The target is the small subunit of nitrite reductase (NAD(P)H) from Marinomonas.

Target sequence: MTTRWTVLCEQADLIEGAGIAAMLDGQQLALFYVPESEQKVFAISNWDPIGKANVLSRGLLANLKDQWSVASPLYKQHYELLSGQCLEEEGVQIPTWSVKLETGKVLVACE

Starting antibody Fv, numbered sequentially along each chain: VH: EVQLQQSGAELVRPGALVKLSCKASGFTLSDVYIHWVKQRPEQGLEWIGWINPKTGKTIYDPRFRGKASITADTSSNTAYLQLSSLTSEDAAVYYCATNLSESIRGFGYWGQGTTLTVSA VL: DIQMTQSPSSLFASLGGKVTITCKASQDRGHYLAWFQHKPGKGPRLLIHYASDLGPGIPSRFSGSGSGRDYSFSISNLEPEDIATYYCLQNTSRRTFGGGTKLEIK

In silico complex, binder last:
């Protein structure tokens, strides 16, 4: 039952304070690098279910009530980076992945 | 060697204020977050909050807002926990804790604890 | 506002045996779950992080598993120094400890 960690990209591929898109098993992820946060890296689905497009990696980061979120570039709603919860719409939550930095790599937890 | 060295035991009166210290050695305080944890024998461990010493930003568990104030002095490499309006419920062991490695998620380093006793 | 329900609250076990402790989160915590050992007079010790990864210097007889809301922690080949209280911790942006499990060894 040990968590399988898969290398997603290099730490050097990350952009401070911004998002990048990545692929994992056919799914498009948005990765965020926030070195000022304790967690530093976050992975969410790149798909914005409200805007119906893969755009969240291009969103603007915000720190709301001790939680980092991304504002969709299309309709400006916020998704919490750790939970995927939309802050404006209670019934909307997007997929997230557990991630870590190790030895210059970005690792994602896979089942 | 990496250490978090906490101040010695405190005996205080109800209603008083106390400031506990946590001195870092072997690393730079502004490179990490410092967390504070309360431990009472029958209630286990309770997370109080954290500080980012670089920015001074703090976050508290709601149960400790108004009770706890976390500060840091990067020039002395020391974090502080201030507790106000002390009652018997504040009598506990208080720990500071941190994580130094990007690959570790959790509290890899802990202080030895400071025992706070509140006289009746 | 995350609750962590840890069980059992206490355990008795034999030397060389195996024990399993569980934590249930009120909401999905992914792999952001750690396990700690706490002995009186000392600071807690990190055993497991990311739900299943061993902490630095932790022997492989300690193990963790789970994701989502349900997590397990096990100690095999129990030794006398394993007498302690064990805690889970959900460690997203805020932290919540489980209630703890006191382990006694015969």
């Amino acid at each position: 039952m040990t968590t399988r960690w898969t290398v997603l990209c290099e730490q050097a591929d990350l952009i401070e304070g911004a998002g990048i898109a990545a692929m994992l098993d056919g799914q498009q992820l948005a990765l965020f690098y926030v070195p000022e946060s304790e967690q530093k890296v976050f992975a969410i689905s790149n798909w914005d279910p409200i805007g119906k497009a893969n755009v969240l990696s291009r969103g603007l980061l915000a720190n709301l009530k001790d939680q980092w979120s991304v504002a969709s570039p299309l309709y400006k709603q916020h998704y919490e980076l750790l939970s995927g919860q939309c802050l404006e719409e209670e019934g909307v939550q997007i997929p997230t992945w557990s991630v870590k930095l190790e030895t210059g790599k970005v690792l994602v937890a896979c089942e | 060697e990496v250490q978090l060295q906490q101040s010695g035991a405190e005996l205080v009166r109800p209603g008083a204020l106390v400031k506990l210290s946590c001195k870092a050695s072997g690393f730079t305080l502004s490179d990490v977050y410092i967390h504070w944890v309360k431990q009472r024998p029958e209630q286990g461990l309770e997370w109080i909050g954290w500080i980012n010493p670089k920015t001074g930003k703090t976050i508290y568990d709601p149960r400790f807002r108004g009770k706890a104030s976390i500060t840091a002095d990067t020039s002395s490499n020391t974090a502080y926990l201030q507790l106000s309006s002390l009652t018997s419920e504040d009598a506990a062991v208080y720990y500071c804790a941190t994580n130094l490695s990007e690959s570790i998620r959790g509290f890899g380093y802990w202080g030895q604890g400071t025992t706070l006793t509140v006289s009746a | 506002d995350i609750q962590m329900t840890q069980s059992p609250s206490s355990l008795f076990a034999s030397l060389g045996g195996k024990v399993t402790i569980t934590c249930k989160a009120s909401q999905d915590r992914g792999h952001y779950l750690a396990w700690f050992q706490h002995k009186p007079g000392k600071g807690p010790r990190l055993l497991i992080h990311y739900a299943s990864d061993l902490g630095p210097g932790i022997p492989s007889r300690f193990s963790g598993s789970g994701s989502g809301r349900d997590y397990s922690f096990s100690i095999s080949n129990l030794e006398p120094e394993d007498i302690a209280t064990y805690y889970c911790l959900q460690n997203t942006s805020r932290r919540t400890f489980g209630g703890g499990t006191k382990l006694e060894i015969k």

All complexes described here are computer models, and the binding outcomes drawn from them are predictions, not measurements.

Problem. Heavy-chain Phe107 has no lasting target contact, while light-chain His31 lies against target Thr3, Ser98 and Ala109 and hydrogen-bonds to Ser98 and Glu111. With the starting design as the template, what does heavy-chain Phe107→Leu + light-chain His31→Phe do?

Solution. The pair is predicted to be advantageous and enters the template. Phe31 keeps the packing and a backbone hydrogen bond to Ser98, and now rests against Glu111 without bonding to it. Leu107 stays off the target. Heavy-chain Lys57 gains a salt bridge to target Asp66, while heavy-chain Ser103 loses a backbone bond to target Leu101. A nonpolar ring may suit the patch around Ala109, but neither substitution can be credited alone.

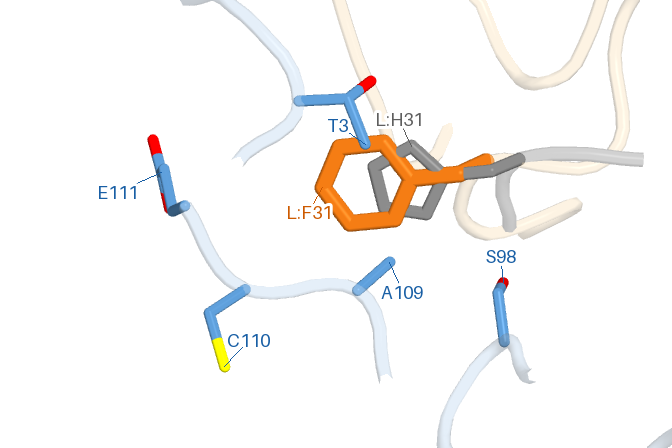
Light-chain His31→Phe is shown with the old side chain gray, the new one orange, and target residues, including Thr3, Ser98 and Glu111, blue. These views use one predicted model apiece and draw its polar contacts as dashes; the text follows the consensus of the predictions, so the two can differ.

Problem. Heavy-chain Tyr33, in CDR-H1, covers target Ser37 and Glu38 and hydrogen-bonds to the backbone of Glu36 and Glu38. Light-chain Phe31 touches target Thr3, Ser98, Ala109 and Glu111. How does heavy-chain Tyr33→His + light-chain Phe31→Ile fare?

Solution. It is predicted to be severely damaging, and the template stands. No reliable bound arrangement emerges, so contacts cannot show which substitution is responsible.

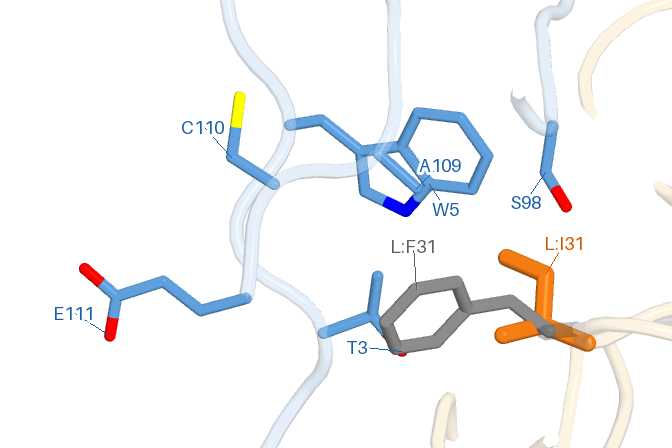
Light-chain Phe31→Ile appears with target Thr3, Trp5, Ser98 and Ala109.

Problem. In CDR-L2, light-chain Asp53 hydrogen-bonds to target Trp5 and forms a salt bridge with Lys100. What follows from Asp53→Glu?

Solution. The longer acid is predicted to be damaging and is dropped. Both interactions survive, but light-chain Tyr50 loses its backbone bond to target Thr3, and light-chain Ser52 leaves target Thr2. The extra methylene may push the loop away from the target's N-terminus.

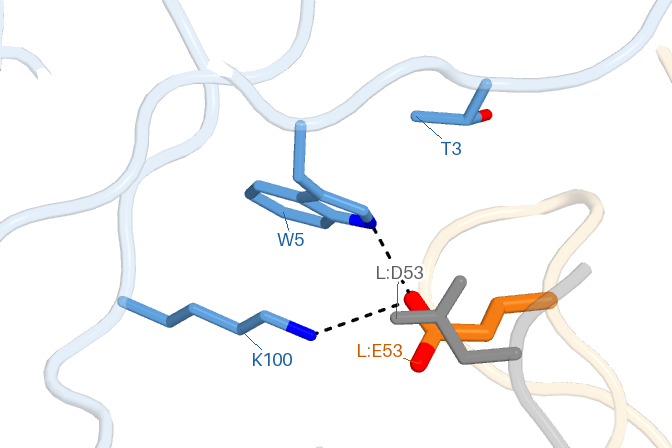
Light-chain Asp53→Glu is drawn beside target Thr3, Trp5 and Lys100.

Problem. Light-chain Tyr32, in CDR-L1, sits against target Gln39, Leu82 and Ser98, hydrogen-bonding to Gln39 and the Val99 backbone. What is the effect of Tyr32→His?

Solution. A severely damaging effect is predicted, so Tyr32 stays. The modeled complex is too uncertain to read, but histidine is probably too short to reproduce both the packing and the reach of tyrosine's hydroxyl.

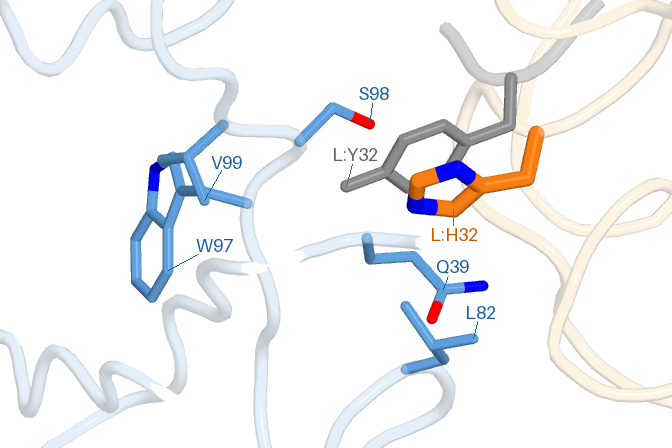
Light-chain Tyr32→His is shown with target Gln39, Leu82, Ser98 and Val99.

Problem. Heavy-chain Arg105, in CDR-H3, hydrogen-bonds to target Gln39, and light-chain Thr92, in CDR-L3, grazes target Leu82. What happens with heavy-chain Arg105→Lys + light-chain Thr92→Ser?

Solution. Together they are predicted to be highly damaging, and neither is kept. The binder finds no convincing placement. Lysine preserves the charge but lacks arginine's broad hydrogen-bonding group, which may matter, although the lost threonine methyl could also contribute.

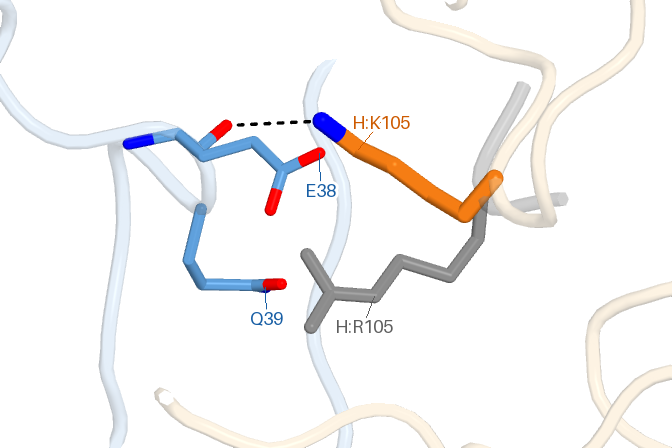
Heavy-chain Arg105→Lys appears near target Glu38 and Gln39.

Problem. Light-chain Ser52 touches target Thr2 and hydrogen-bonds to both the backbone and side chain of Thr3. How does Ser52→Asn compare with the template?

Solution. Asparagine is predicted to be severely damaging and is set aside. There is no trustworthy model of its contacts, but this close approach to the target's N-terminus may leave room only for a small residue.

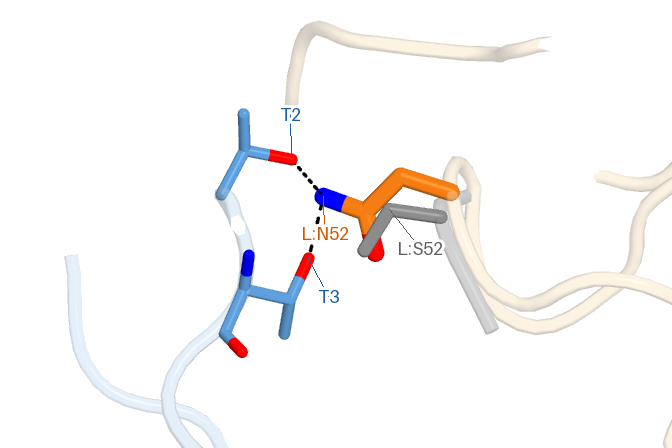
Light-chain Ser52→Asn is drawn with target Thr2 and Thr3.

Problem. Heavy-chain Tyr33 engages the target loop from Glu36 to Glu38, while light-chain Gly30 only brushes target Ser98. What does heavy-chain Tyr33→His + light-chain Gly30→Arg do?

Solution. This combination is predicted to be severely damaging, with no dependable complex, and the template is unchanged. Suspicion falls on His33, now shared by two poor trials, but it is not tested alone, and arginine in place of glycine could crowd or strain CDR-L1.

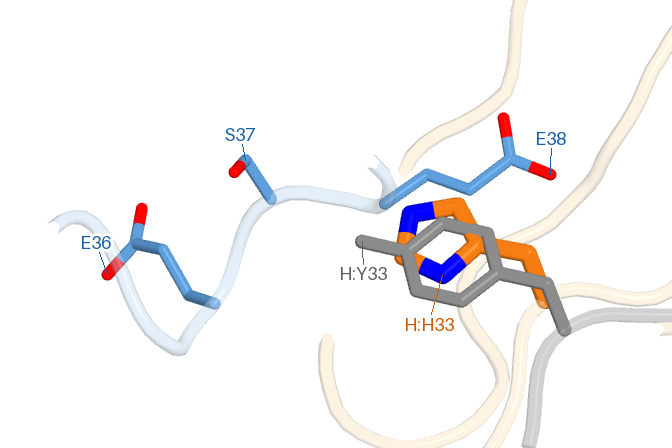
Heavy-chain Tyr33→His is shown beside target Glu36, Ser37 and Glu38.

Problem. Heavy-chain Arg105 bonds to target Gln39, and light-chain Arg95 forms a salt bridge with the adjacent Glu38. What comes of heavy-chain Arg105→His + light-chain Arg95→Lys?

Solution. Both arginines stay, because the pair is predicted to be highly damaging. The binding geometry is unresolved. The shorter replacements may fail to reach this polar loop, though their separate effects are unknown.

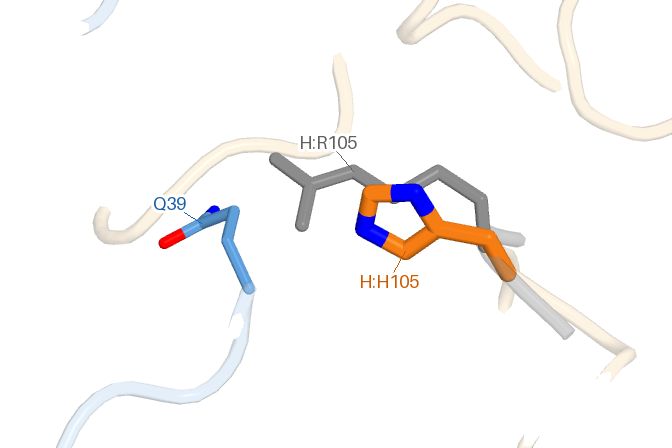
Heavy-chain Arg105→His appears with target Gln39.

Problem. Heavy-chain Tyr33 lays its ring on target Ser37 and Glu38 and hydrogen-bonds to that loop's backbone. What results from Tyr33→Phe?

Solution. Removing the hydroxyl is predicted to be advantageous, and Phe33 joins the template. The hydrogen bonds disappear while the packing remains. The ring seems to be the useful part, and the hydroxyl's bonds may not repay the cost of taking it out of water.

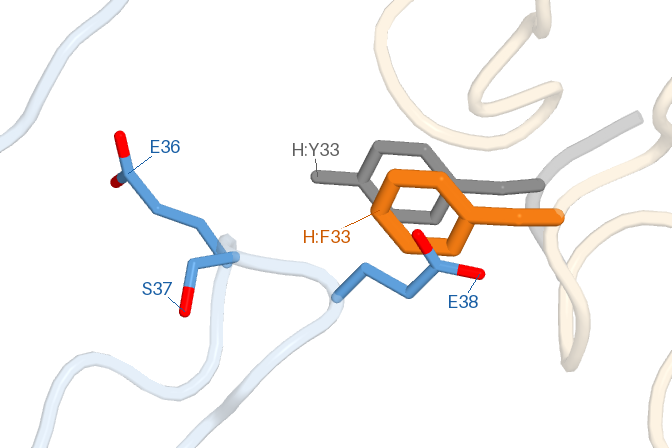
Heavy-chain Tyr33→Phe is drawn with target Glu36, Ser37 and Glu38.

Problem. Heavy-chain Lys57, in CDR-H2, forms a salt bridge with target Asp66. How does Lys57→Tyr fare?

Solution. It is predicted to be tolerated, with essentially no change, so the template keeps lysine. Tyr57 leans on target Lys65, heavy-chain Phe33 and Trp50 reach Asp66, and heavy-chain Ile59 shifts from Asp66 to target Gln67. The salt bridge appears dispensable, perhaps because packing can replace it.

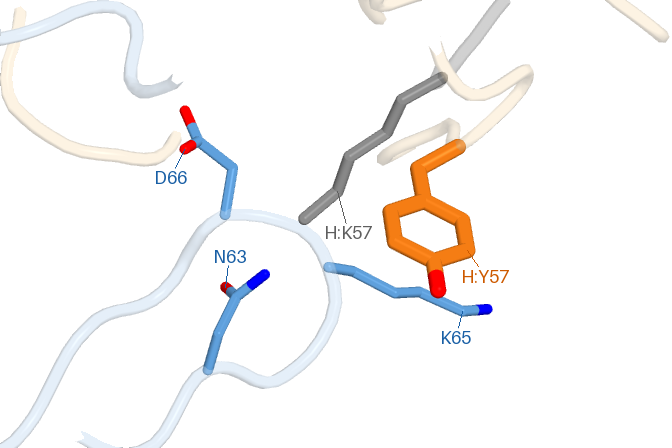
Heavy-chain Lys57→Tyr is shown near target Asn63, Lys65 and Asp66.

Problem. Heavy-chain Glu102, in CDR-H3, rests against target Leu101. What is the effect of Glu102→Tyr?

Solution. The substitution is predicted to be severely damaging and is discarded. Tyrosine touches both Leu101 and target Lys40, while light-chain Ser67 loses a hydrogen bond to target Glu111. Added packing may be a poor exchange for a negative charge near Lys40.

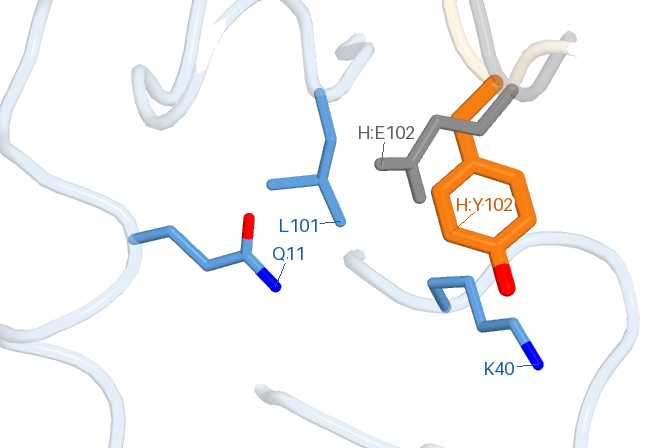
Heavy-chain Glu102→Tyr appears with target Gln11, Lys40 and Leu101.

Problem. Light-chain Tyr32 contacts target Gln39, Leu82, Ser98 and Val99, and light-chain Arg95 pairs with target Glu38. What follows from Tyr32→Val + Arg95→His?

Solution. The prediction is that the pair is damaging, so the template holds. Val32 merely skims Ser98, and His95 makes a hydrogen bond to Glu38 in place of the salt bridge. Light-chain Thr92 settles against Leu82, but heavy-chain Arg105 loses its bond to Gln39. Lost aromatic contact and lost charge pairing are both plausible causes.

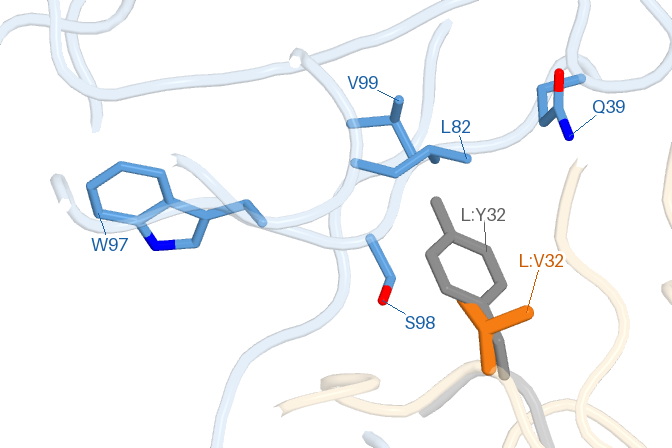
Light-chain Tyr32→Val is drawn with target Gln39, Leu82, Ser98 and Val99.

Problem. Heavy-chain Ser103 touches target Glu102, and heavy-chain Arg105 hydrogen-bonds to target Gln39. What does Ser103→Thr + Arg105→Ser do?

Solution. Predicted to be highly damaging, the pair is not adopted. Thr103 keeps its contact, but Ser105 makes no lasting one, and light-chain Tyr32 also loses hold of Gln39. Arg105 may organize this region, although every trial that replaces it includes a second substitution.

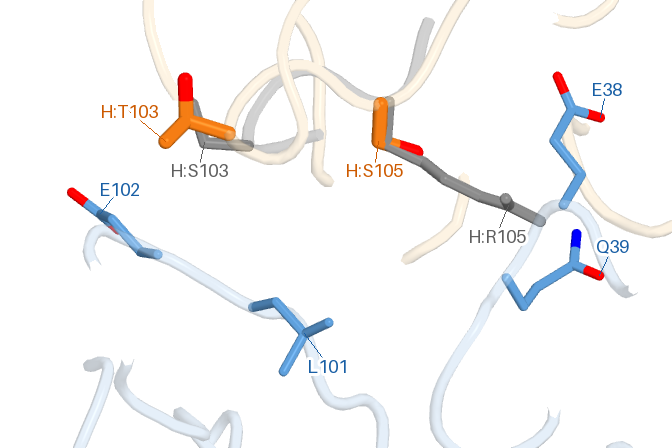
Heavy-chain Ser103→Thr + Arg105→Ser is shown with target Glu38, Gln39, Leu101 and Glu102.

Problem. Light-chain Phe31 lies against target Thr3, Ser98, Ala109 and Glu111, with a backbone bond to Ser98. How does Phe31→Trp compare?

Solution. Tryptophan is predicted to be severely damaging, so Phe31 remains. Most contacts persist, and CDR-L3 gains some with target Leu82 and Asp66, but both Trp31 and light-chain Ser67 are out of contact with Glu111. The larger ring may fit poorly, though the contacts hardly explain so large an effect.

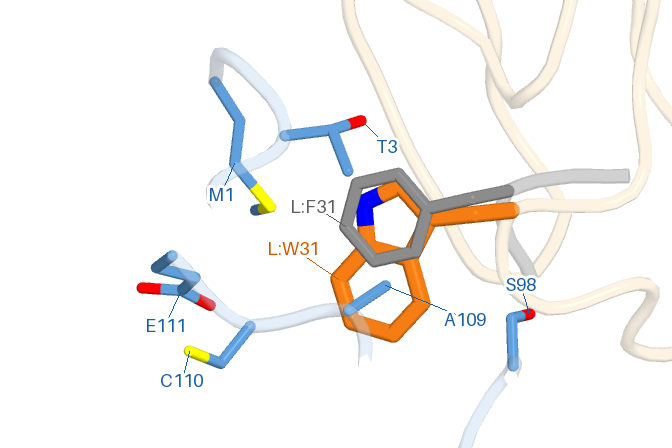
Light-chain Phe31→Trp appears with target Thr3, Ser98, Ala109 and Glu111.

Problem. Heavy-chain Glu102 touches target Leu101, while light-chain Ser52 touches target Thr2 and hydrogen-bonds to Thr3. What happens with heavy-chain Glu102→Asp + light-chain Ser52→Gly?

Solution. The two are predicted to be advantageous together and pass into the template. Asp102 trades Leu101 for packing and a salt bridge with target Lys40. Gly52 bonds to Thr3 through its backbone, and light-chain Asp53 gains a bond to the Thr3 backbone. Better charge placement, a closer CDR-L2, or both could be responsible.

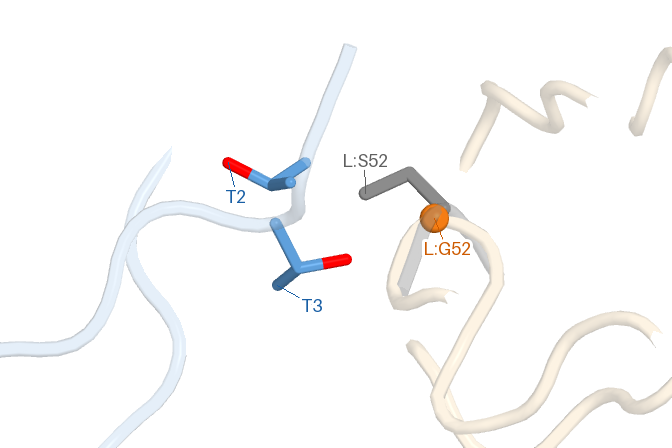
Light-chain Ser52→Gly is drawn beside target Thr2 and Thr3.

Problem. Heavy-chain Lys57 still forms its salt bridge with target Asp66. What results from Lys57→Asn?

Solution. Asparagine is predicted to be advantageous and is carried forward, despite making no persistent contact itself. Heavy-chain Trp50 now meets target Glu38 and Asp66, and heavy-chain Ile59 reaches target Lys65. Heavy-chain His35 and Arg105 lose hydrogen bonds to target Glu38 and Gln39, respectively. A shorter side chain may let its neighbors settle closer.

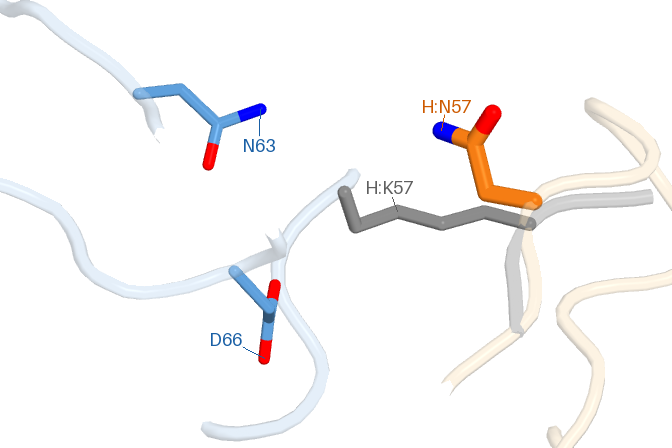
Heavy-chain Lys57→Asn is shown with target Asn63 and Asp66.

Problem. Heavy-chain Phe33 covers target Ser37 and Glu38. What is the effect of Phe33→Leu?

Solution. Leucine is predicted to be severely damaging, and the template keeps Phe33. Leu33 touches only Glu38. Heavy-chain Asn52 and Thr55 gain hydrogen bonds to target Asp66, but heavy-chain Trp50 leaves Glu38, and heavy-chain Ile59 leaves target Lys65 and Asp66. The flat ring probably supports the surrounding packing in a way a branched side chain cannot.

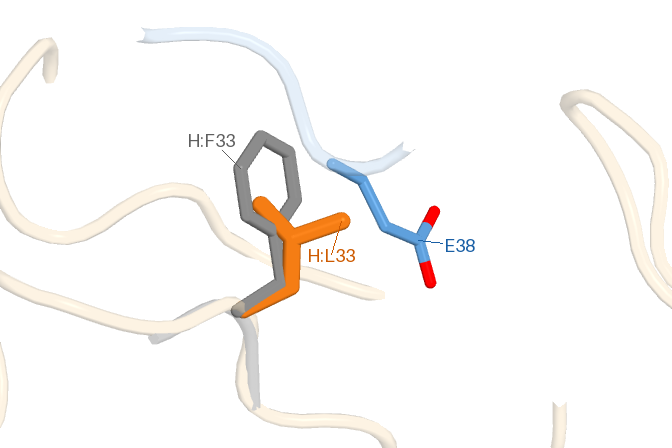
Heavy-chain Phe33→Leu appears with target Glu38, with the old binder laid onto the new pose.

The best design carries heavy-chain Tyr33→Phe + Lys57→Asn + Glu102→Asp + Phe107→Leu and light-chain His31→Phe + Ser52→Gly. This set is predicted to be strongly advantageous over the start, and its interface is modeled with confidence.

Final sequence: VH: EVQLQQSGAELVRPGALVKLSCKASGFTLSDVFIHWVKQRPEQGLEWIGWINPKTGNTIYDPRFRGKASITADTSSNTAYLQLSSLTSEDAAVYYCATNLSDSIRGLGYWGQGTTLTVSA VL: DIQMTQSPSSLFASLGGKVTITCKASQDRGFYLAWFQHKPGKGPRLLIHYAGDLGPGIPSRFSGSGSGRDYSFSISNLEPEDIATYYCLQNTSRRTFGGGTKLEIK

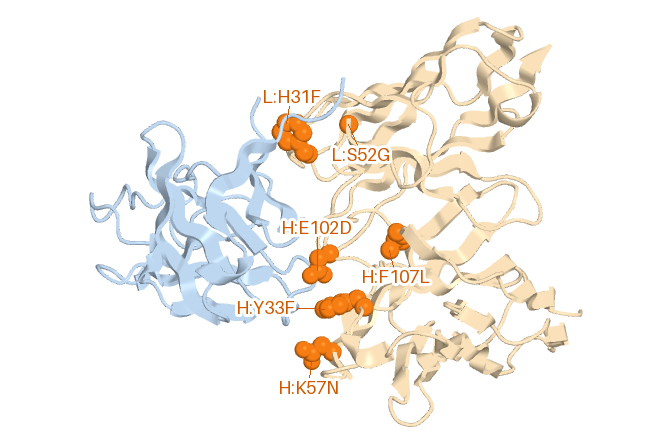
The whole final complex shows the target in pale blue and the binder in pale orange, with side chains that differ from the start as orange spheres.

Against this target, the predictions favor six-membered aromatic rings at the main packing sites: phenylalanine at heavy-chain 33 over target Ser37 and Glu38, phenylalanine at light-chain 31 against target Thr3, Ser98 and Ala109, and tyrosine at light-chain 32 reaching target Gln39 and Val99. They also favor short acids facing the target's lysines, with light-chain Asp53 at Lys100 and, less certainly, heavy-chain Asp102 at Lys40. Paired substitutions suggest keeping heavy-chain Arg105 and light-chain Arg95, both of which form salt bridges with target Glu38 in the final model. Light-chain 52 is best kept small, and asparagine is preferred at heavy-chain 57, where it accompanies added packing by heavy-chain Trp50 and Ile59.

The predictions argue against tryptophan at light-chain 31, histidine at light-chain 32, leucine at heavy-chain 33, tyrosine at heavy-chain 102, and longer side chains at light-chain 52 and 53, beside the target's N-terminus.